Nanobody Changes at a Strand-and-Loop Face of a Clostridial RCK C-terminal Domain

The surface covered by the binder was a mostly greasy face of the target, built from strand edges and the loops between them, with lysines near its rim. The target was an RCK C-terminal domain-containing protein from Clostridia; RCK domains are best known as regulatory modules of potassium channels and transporters. The binder was a nanobody, a single antibody domain that reads its target through three loops, CDR1 to CDR3. Structures and binding outcomes alike were computed from modelled complexes, not measured. Residues are numbered sequentially along each chain.

Target sequence: MAALMLRPTVISFLDMNTHVGDVILDLEDVVLGPSSPLLGQTLRAVKIPEKTGLIVLAIKKAAGQMIFNPGSDEKLLVGDSMIVLGTDEQINALKRLSHDSGERACP
Starting nanobody: EVKLVESGGGLVQPGGSLRLSCAASGSISGFLGMGWYRQTPGKQRDLVADILRSGRTIYGDSVKGRFTISRDNTKNTVYLQMNSLKPEDTAVYYCYGVDGNRNAYWGQGTQVTVSS

A model of the two together, with the target as the first chain:
């Protein structure tokens, strides 16, 4: 048996989150591109949980910092990644709000 | 690796002006964004200003209307014009840049002190 140092509770949570009842949750990142209307806004102003139902777990700042449980005054900058937990539908709602899915490849 | 070097910091009286420069050792034309953070001792770095490749600018709330960021791609330099300076603007100002692969680059900082 491999000496794999996994936390069984974390593994069980991840397994449950794929098939808990009729709800499937994904952990994904959403990158803010240069054309995103969210750029320059705070988390308070964009109201992600109200508009999508998502949980924003962290922001990986393009400048290098990882901010866990980001504050409401955190401004969103180009190249930031929002690390979110939610259903496929909720994640797609965020992608529409952010216009970051590559739908506008700008030179 | 692109190196960023800040200059233009110093001592200024309240209400005064300073212009900071951030010179890059290589081309900045492909950077997604460049800008300035500032830090006072014992605190996290605060966003001051960011300028996108498109020329769009983003400012921290405490400096909006007083500071202006600009970039000159021919000189590979970003500027921060700071007007109507206040004692609370006292900090070390760090230049940063984010390239097309989302790699971050930082300068070593320049001190700005606003005091009578």

In the starting model, CDR2 lay over the target's Leu39, Gly40, Leu77 and Val78, with Arg56 hydrogen-bonded to the backbone of Leu39. CDR3 covered Ala62 and Ala63, while its Arg102 reached Val31, Gly79 and Ser81. The binder's framework added Leu47 against Lys75 and Leu77, a salt bridge from Asp61 to Lys75, and Trp106 on Ala63. This was the first incumbent, the design against which the next was judged.

1. The first design carried G33E + V98G. Gly33, in CDR1, only grazed the target's Val78; Val98, in CDR3, rested on Ala62. The design ranked far worse, and the incumbent stayed. The model gave no trustworthy placement, so new contacts could not be read. A charge facing a greasy valine and the loss of a hydrophobic side chain were both plausible causes.

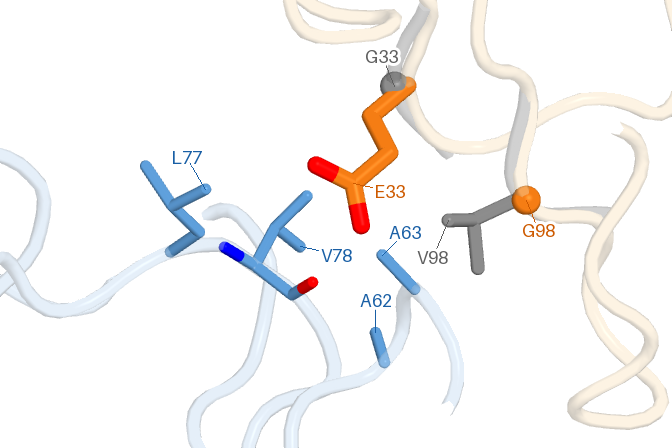
G33E + V98G laid onto the earlier pose, with the old side chains gray, the new ones orange and the target's Ala62, Ala63, Leu77 and Val78 blue. The close-ups each come from a single predicted structure, whose polar contacts are dashed; only those that persist from model to model count as bonds in the text.

2. The next design combined R53Y + I58A, both in CDR2. Arg53 had no steady contact, whereas Ile58 lay against the target's Leu39, Gly40 and Leu77. In silico, the pair underperformed the incumbent by a wide margin and was dropped. Its pose was too uncertain to interpret, though alanine was probably too small to replace isoleucine's greasy contact.

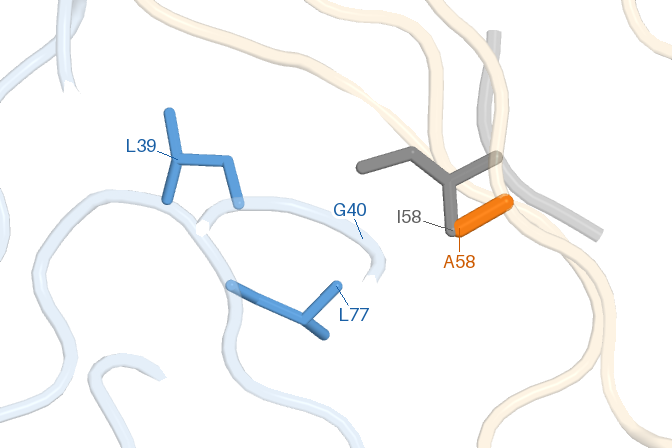
I58A beside the target's Leu39, Gly40 and Leu77.

3. Two CDR1 changes followed, G30N + G33A. Gly30 made no steady contact, and Gly33 only grazed the target's Val78. Computed binding went up, and the design became the incumbent, carrying Asn30 and Ala33 forward. Asn30 still touched nothing steadily and Ala33 still only grazed Val78, so the contacts did not explain the gain or divide it between the changes.

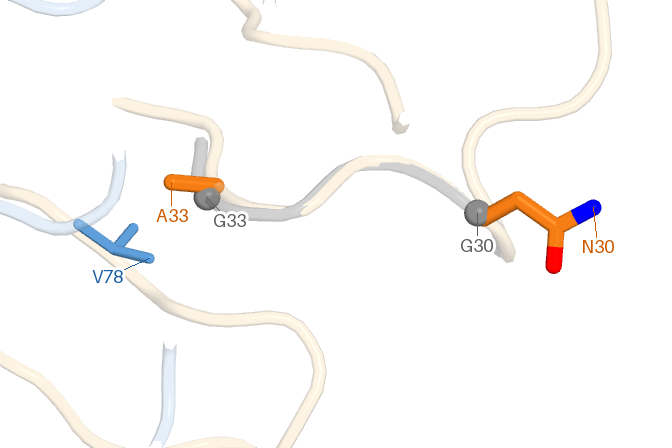
G30N + G33A near the target's Val78.

4. D50F + I58V altered two CDR2 positions. In the incumbent, Asp50 lay against the target's Leu77, and Ile58 covered Leu39, Gly40 and Leu77. The pair was computed to be strongly unfavorable, and the incumbent was kept. No reliable pose emerged. The design had lost a negative charge at 50 and some greasy bulk at 58, and either loss may have mattered.

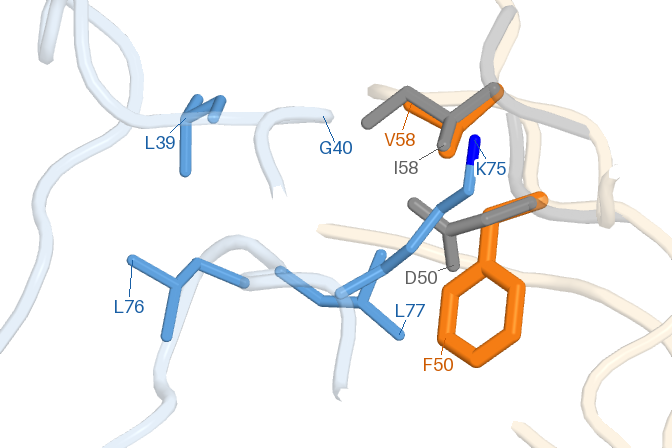
D50F + I58V laid onto the earlier pose, with the target's Leu39, Gly40, Lys75, Leu76 and Leu77.

5. R53S + S54D changed neighboring CDR2 residues, neither of which held a steady contact with the target. This design outperformed the incumbent in silico and replaced it, so Ser53 and Asp54 were carried forward. Neither new residue touched the target steadily. Nearby, however, the side chain of Arg56 moved its hydrogen bond from the backbone of the target's Leu39 to that of Pro34. Whether that shift produced the gain could not be told.

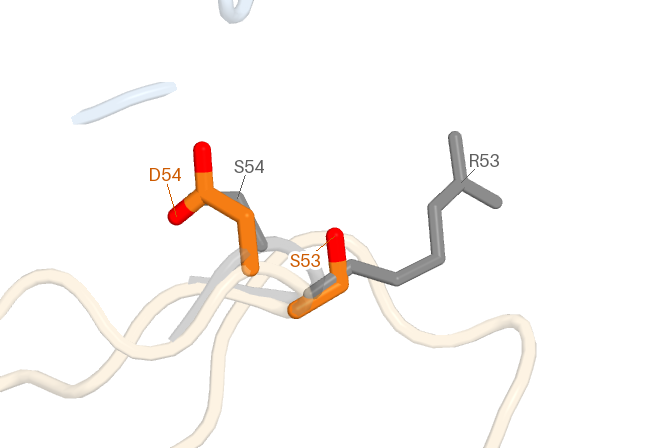
R53S + S54D, with no target residue close enough to be drawn.

6. V98F + R102N fell in CDR3, where Val98 rested on the target's Ala62 and Arg102 on Val31 and Gly79. Computed binding went down sharply, leaving the incumbent in place. Phe98 spread over Ala62, Val78 and Gly79, but Asn102 held nothing steadily, and the pose shifted. Contacts from the binder's Asp50, Tyr96 and Ala104 were lost. The bulk of phenylalanine may have displaced the loop, although the loss of arginine could also have contributed.

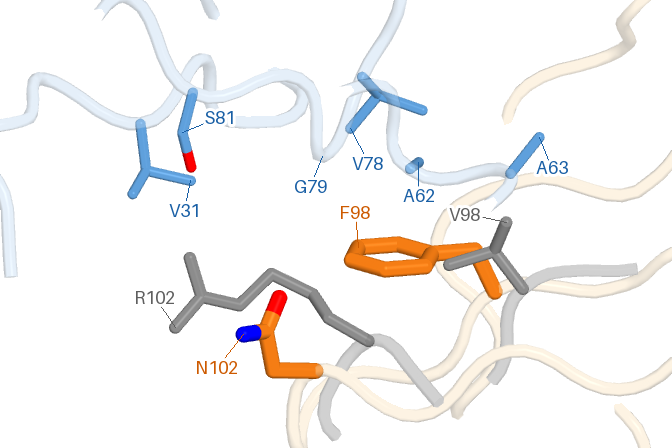
V98F + R102N, with the target's Val31, Ala62, Ala63, Val78, Gly79 and Ser81.

7. With R102H + A104E, CDR3 changed at Arg102, which lay on the target's Val31 and Gly79, and at Ala104, which lay on Ala63. The design ranked far worse than the incumbent, which remained. The binder took up a different pose, with His102 on Leu77 and Glu104 without a steady contact. A charged glutamate probably suited the small, greasy Ala63 poorly.

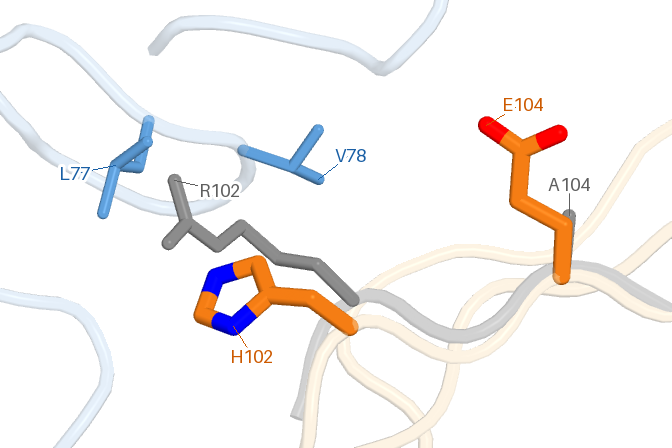
R102H + A104E, the old binder laid onto the new pose, with the target's Leu77 and Val78.

8. L32I + R102Y paired a CDR1 change with one in CDR3. Leu32 grazed the target's Pro34 and Val78, while Arg102 lay against Val31 and Gly79. The outcome was computed to be unfavorable, and the incumbent stood. Yet Ile32 settled on Val78, and Tyr102 kept both of arginine's contacts; only Tyr96 lost its hold on Ala63. Tyrosine lacks arginine's positive charge, which may have been part of the cost.

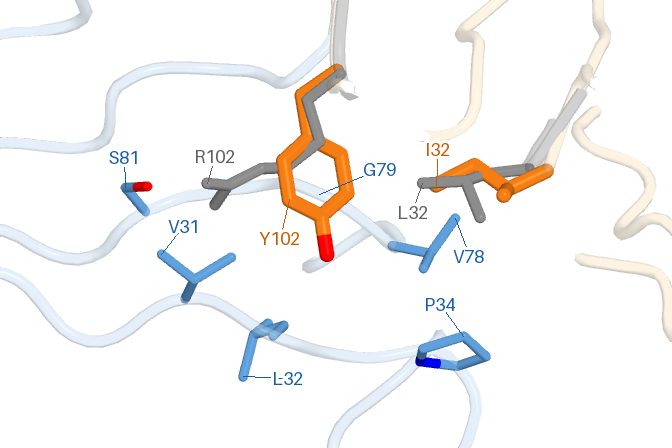
L32I + R102Y, with the target's Val31, Leu32, Pro34, Val78, Gly79 and Ser81.

9. Two CDR2 residues changed in D50M + L52V; Asp50 had lain against the target's Leu77 and Leu52 against Val78. In silico, the design underperformed badly and was not carried forward. No dependable pose was available to show why. Methionine removed the charge at 50, and valine offered less greasy reach at 52.

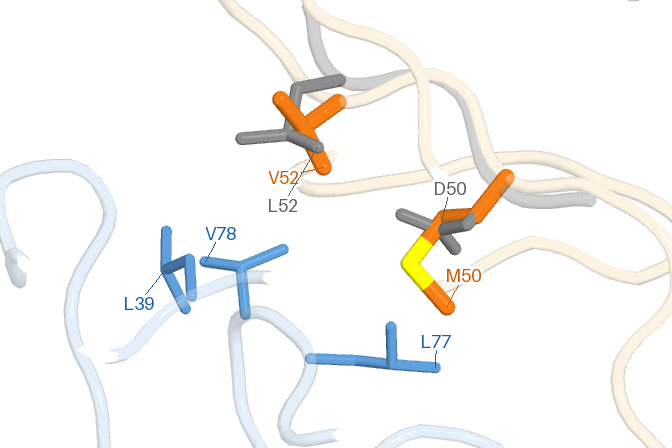
D50M + L52V laid onto the earlier pose, with the target's Leu39, Leu77 and Val78.

10. D50Q + R102D again joined CDR2 to CDR3. Asp50 touched the target's Leu77, and Arg102 touched Val31 and Gly79. The design ranked worse, so the incumbent was retained. Gln50 kept the Leu77 contact, but Asp102 made none that was steady. Aspartate is shorter than arginine and opposite in charge, a likely handicap, though the change at 50 was not cleared of blame.

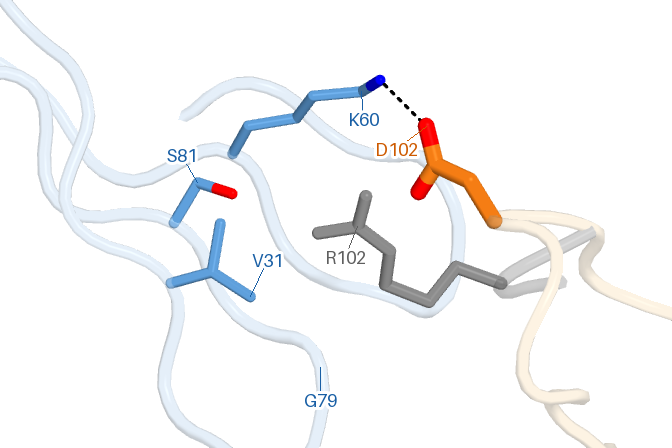
R102D, with the target's Val31, Lys60, Gly79 and Ser81.

11. M34I + D54S touched CDR1 and CDR2 at positions without steady target contacts; Ser54 was also the starting residue. Computed binding went down, and the incumbent held. Around the two changes, Arg56 returned to the backbone of the target's Leu39, Asp50 left Leu77, and the backbone hydrogen bond from Tyr59 to Lys75 disappeared. These losses fit the outcome but could not be assigned to either change.

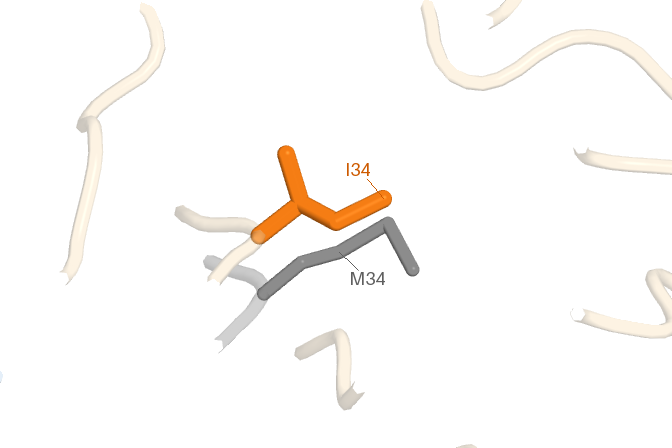
M34I, with no target residue close enough to be drawn.

12. L52V + R56S altered two CDR2 contacts: Leu52 on the target's Val78, and the hydrogen bond from Arg56's side chain to the backbone of Pro34. The pair was computed to be far less favorable than the incumbent and was discarded. Val52 still reached Val78 and also met Pro34, but Ser56 had no steady contact. Serine was probably too short to replace arginine's hydrogen bond.

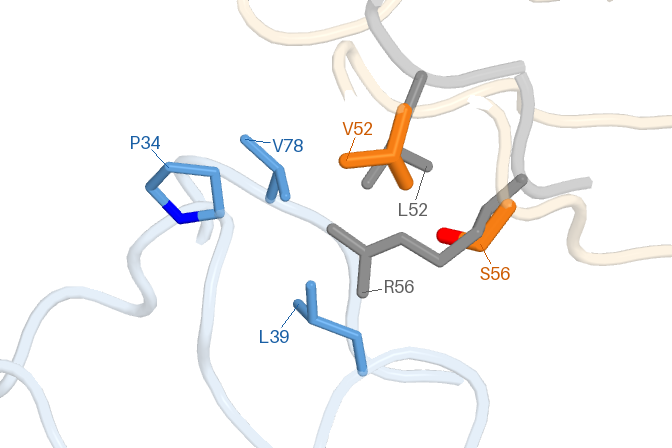
L52V + R56S, with the target's Pro34, Leu39 and Val78.

13. D50M + A104Q changed Asp50, which lay on the target's Leu77, and Ala104, which lay on Ala63. A large drop in computed binding followed, and the incumbent was unchanged. The model offered no firm pose. Glutamine brought bulk and polarity to a place where a small, greasy side chain had fitted, a plausible though unproven cause.

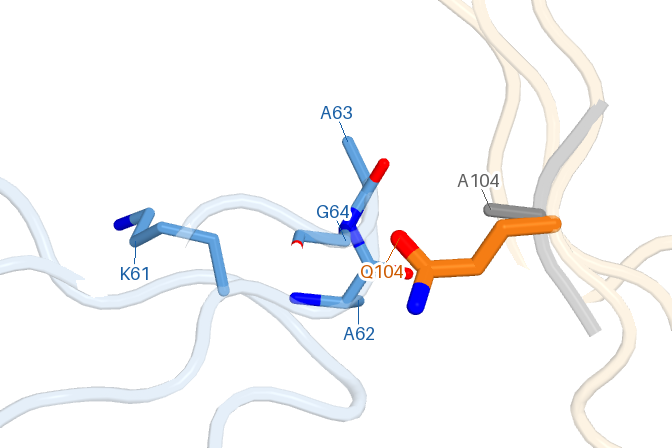
A104Q laid onto the earlier pose, with the target's Lys61, Ala62, Ala63 and Gly64.

14. In I58G + Y96K, the CDR2 residue Ile58 had covered the target's Gly40 and Leu77, and the CDR3 residue Tyr96 had lain on Ala63. The design ranked far below the incumbent and was set aside. Its placement was unreliable. Glycine removed the greasy side chain at 58, and lysine put a charge in place of an aromatic ring; both were likely liabilities.

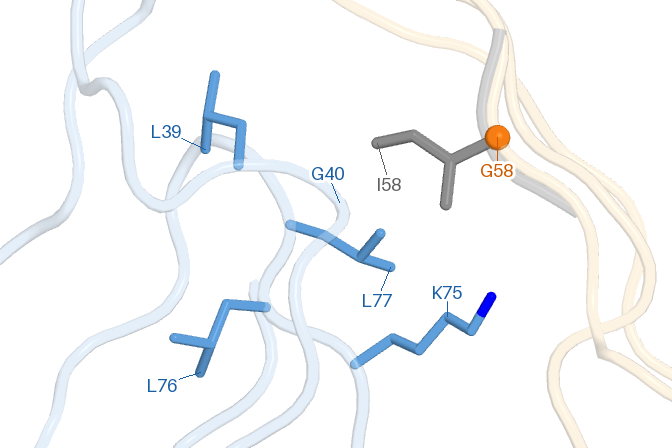
I58G laid onto the earlier pose, with the target's Leu39, Gly40, Lys75, Leu76 and Leu77.

15. D50I + I58F returned to CDR2, where Asp50 lay on the target's Leu77 and Ile58 on Gly40 and Leu77. The incumbent easily outperformed this design in silico and was kept. The binder had moved to a different pose, with Ile50 against Phe13 and Phe58 against Ile55. The extra greasy surface may have favored that other patch.

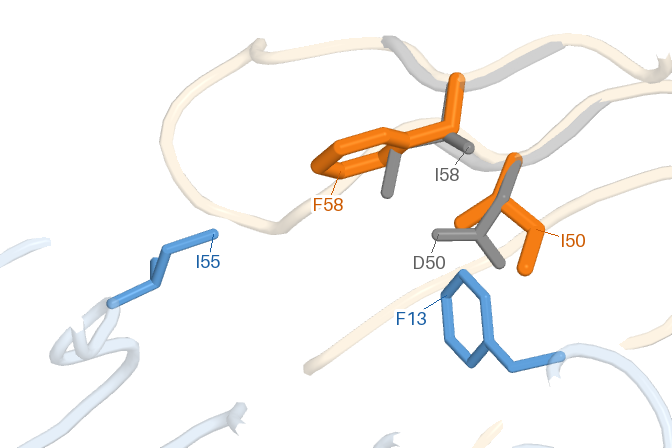
D50I + I58F, the old binder laid onto the new pose, with the target's Phe13 and Ile55.

16. L32I + I58F joined CDR1 to CDR2. Leu32 grazed the target's Pro34 and Val78, and Ile58 covered Gly40 and Leu77. The design ranked worse, and the incumbent stayed. Ile32 rested on Val78, while Phe58 covered Leu39, Gly40 and Leu77, yet Tyr59 lost its backbone hydrogen bond to Lys75. The larger ring may have disturbed its neighbor, at a cost that its added contact did not repay.

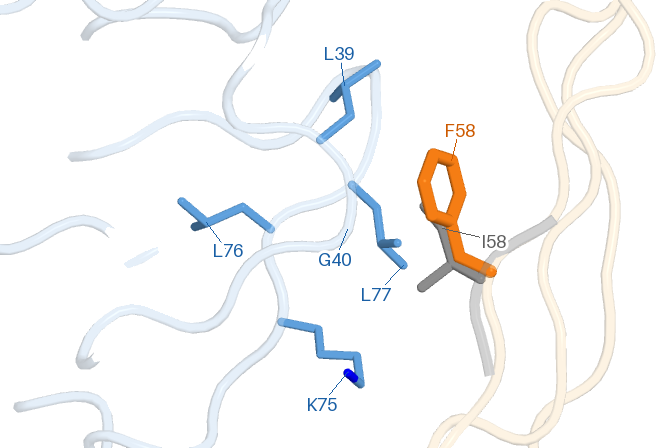
I58F, with the target's Leu39, Gly40, Lys75, Leu76 and Leu77.

The best design overall was therefore the one reached with R53S + S54D, which also carried G30N + G33A. It ranked far better than the start, and its predicted interface was modelled with moderate confidence.

Final nanobody: EVKLVESGGGLVQPGGSLRLSCAASGSISNFLAMGWYRQTPGKQRDLVADILSDGRTIYGDSVKGRFTISRDNTKNTVYLQMNSLKPEDTAVYYCYGVDGNRNAYWGQGTQVTVSS

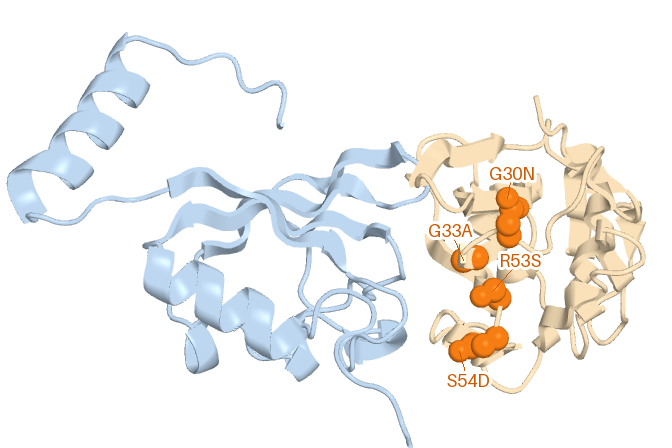
The whole final complex, with the target pale blue, the binder pale orange and the side chains that differ from the start shown as orange spheres.

What this target wants from a binder, as far as the predictions show, is a close greasy fit held in place by a few polar anchors. At the center, they favored isoleucine at binder position 58, over the target's Gly40 and Leu77; glycine, alanine, valine and phenylalanine all came in losing pairs. They also favored leucine at 52, facing Val78. Against Ala62 and Ala63, they favored valine at 98, tyrosine at 96 and small alanine at 104, and gave no support to glutamate or glutamine at 104.

Among the polar positions, the predictions favored arginine at 102 and 56. Tyrosine at 102 kept the contacts but not the rank, so touching the same residues was not enough. Aspartate at 50 also outlasted every replacement, though always in company with another change. The modelled links from Asp61 and Tyr59 to Lys75, and from Trp106 to Ala63, seem worth preserving, but those residues were never varied.

Around this core, the predictions favored Asn30 with Ala33, and Ser53 with Asp54, as pairs whose benefit the contacts did not explain. They advise against a charge at 33, lost bulk at 58 and polar bulk at 104. Because every design changed two residues at once, these remain leanings about single positions, not proofs.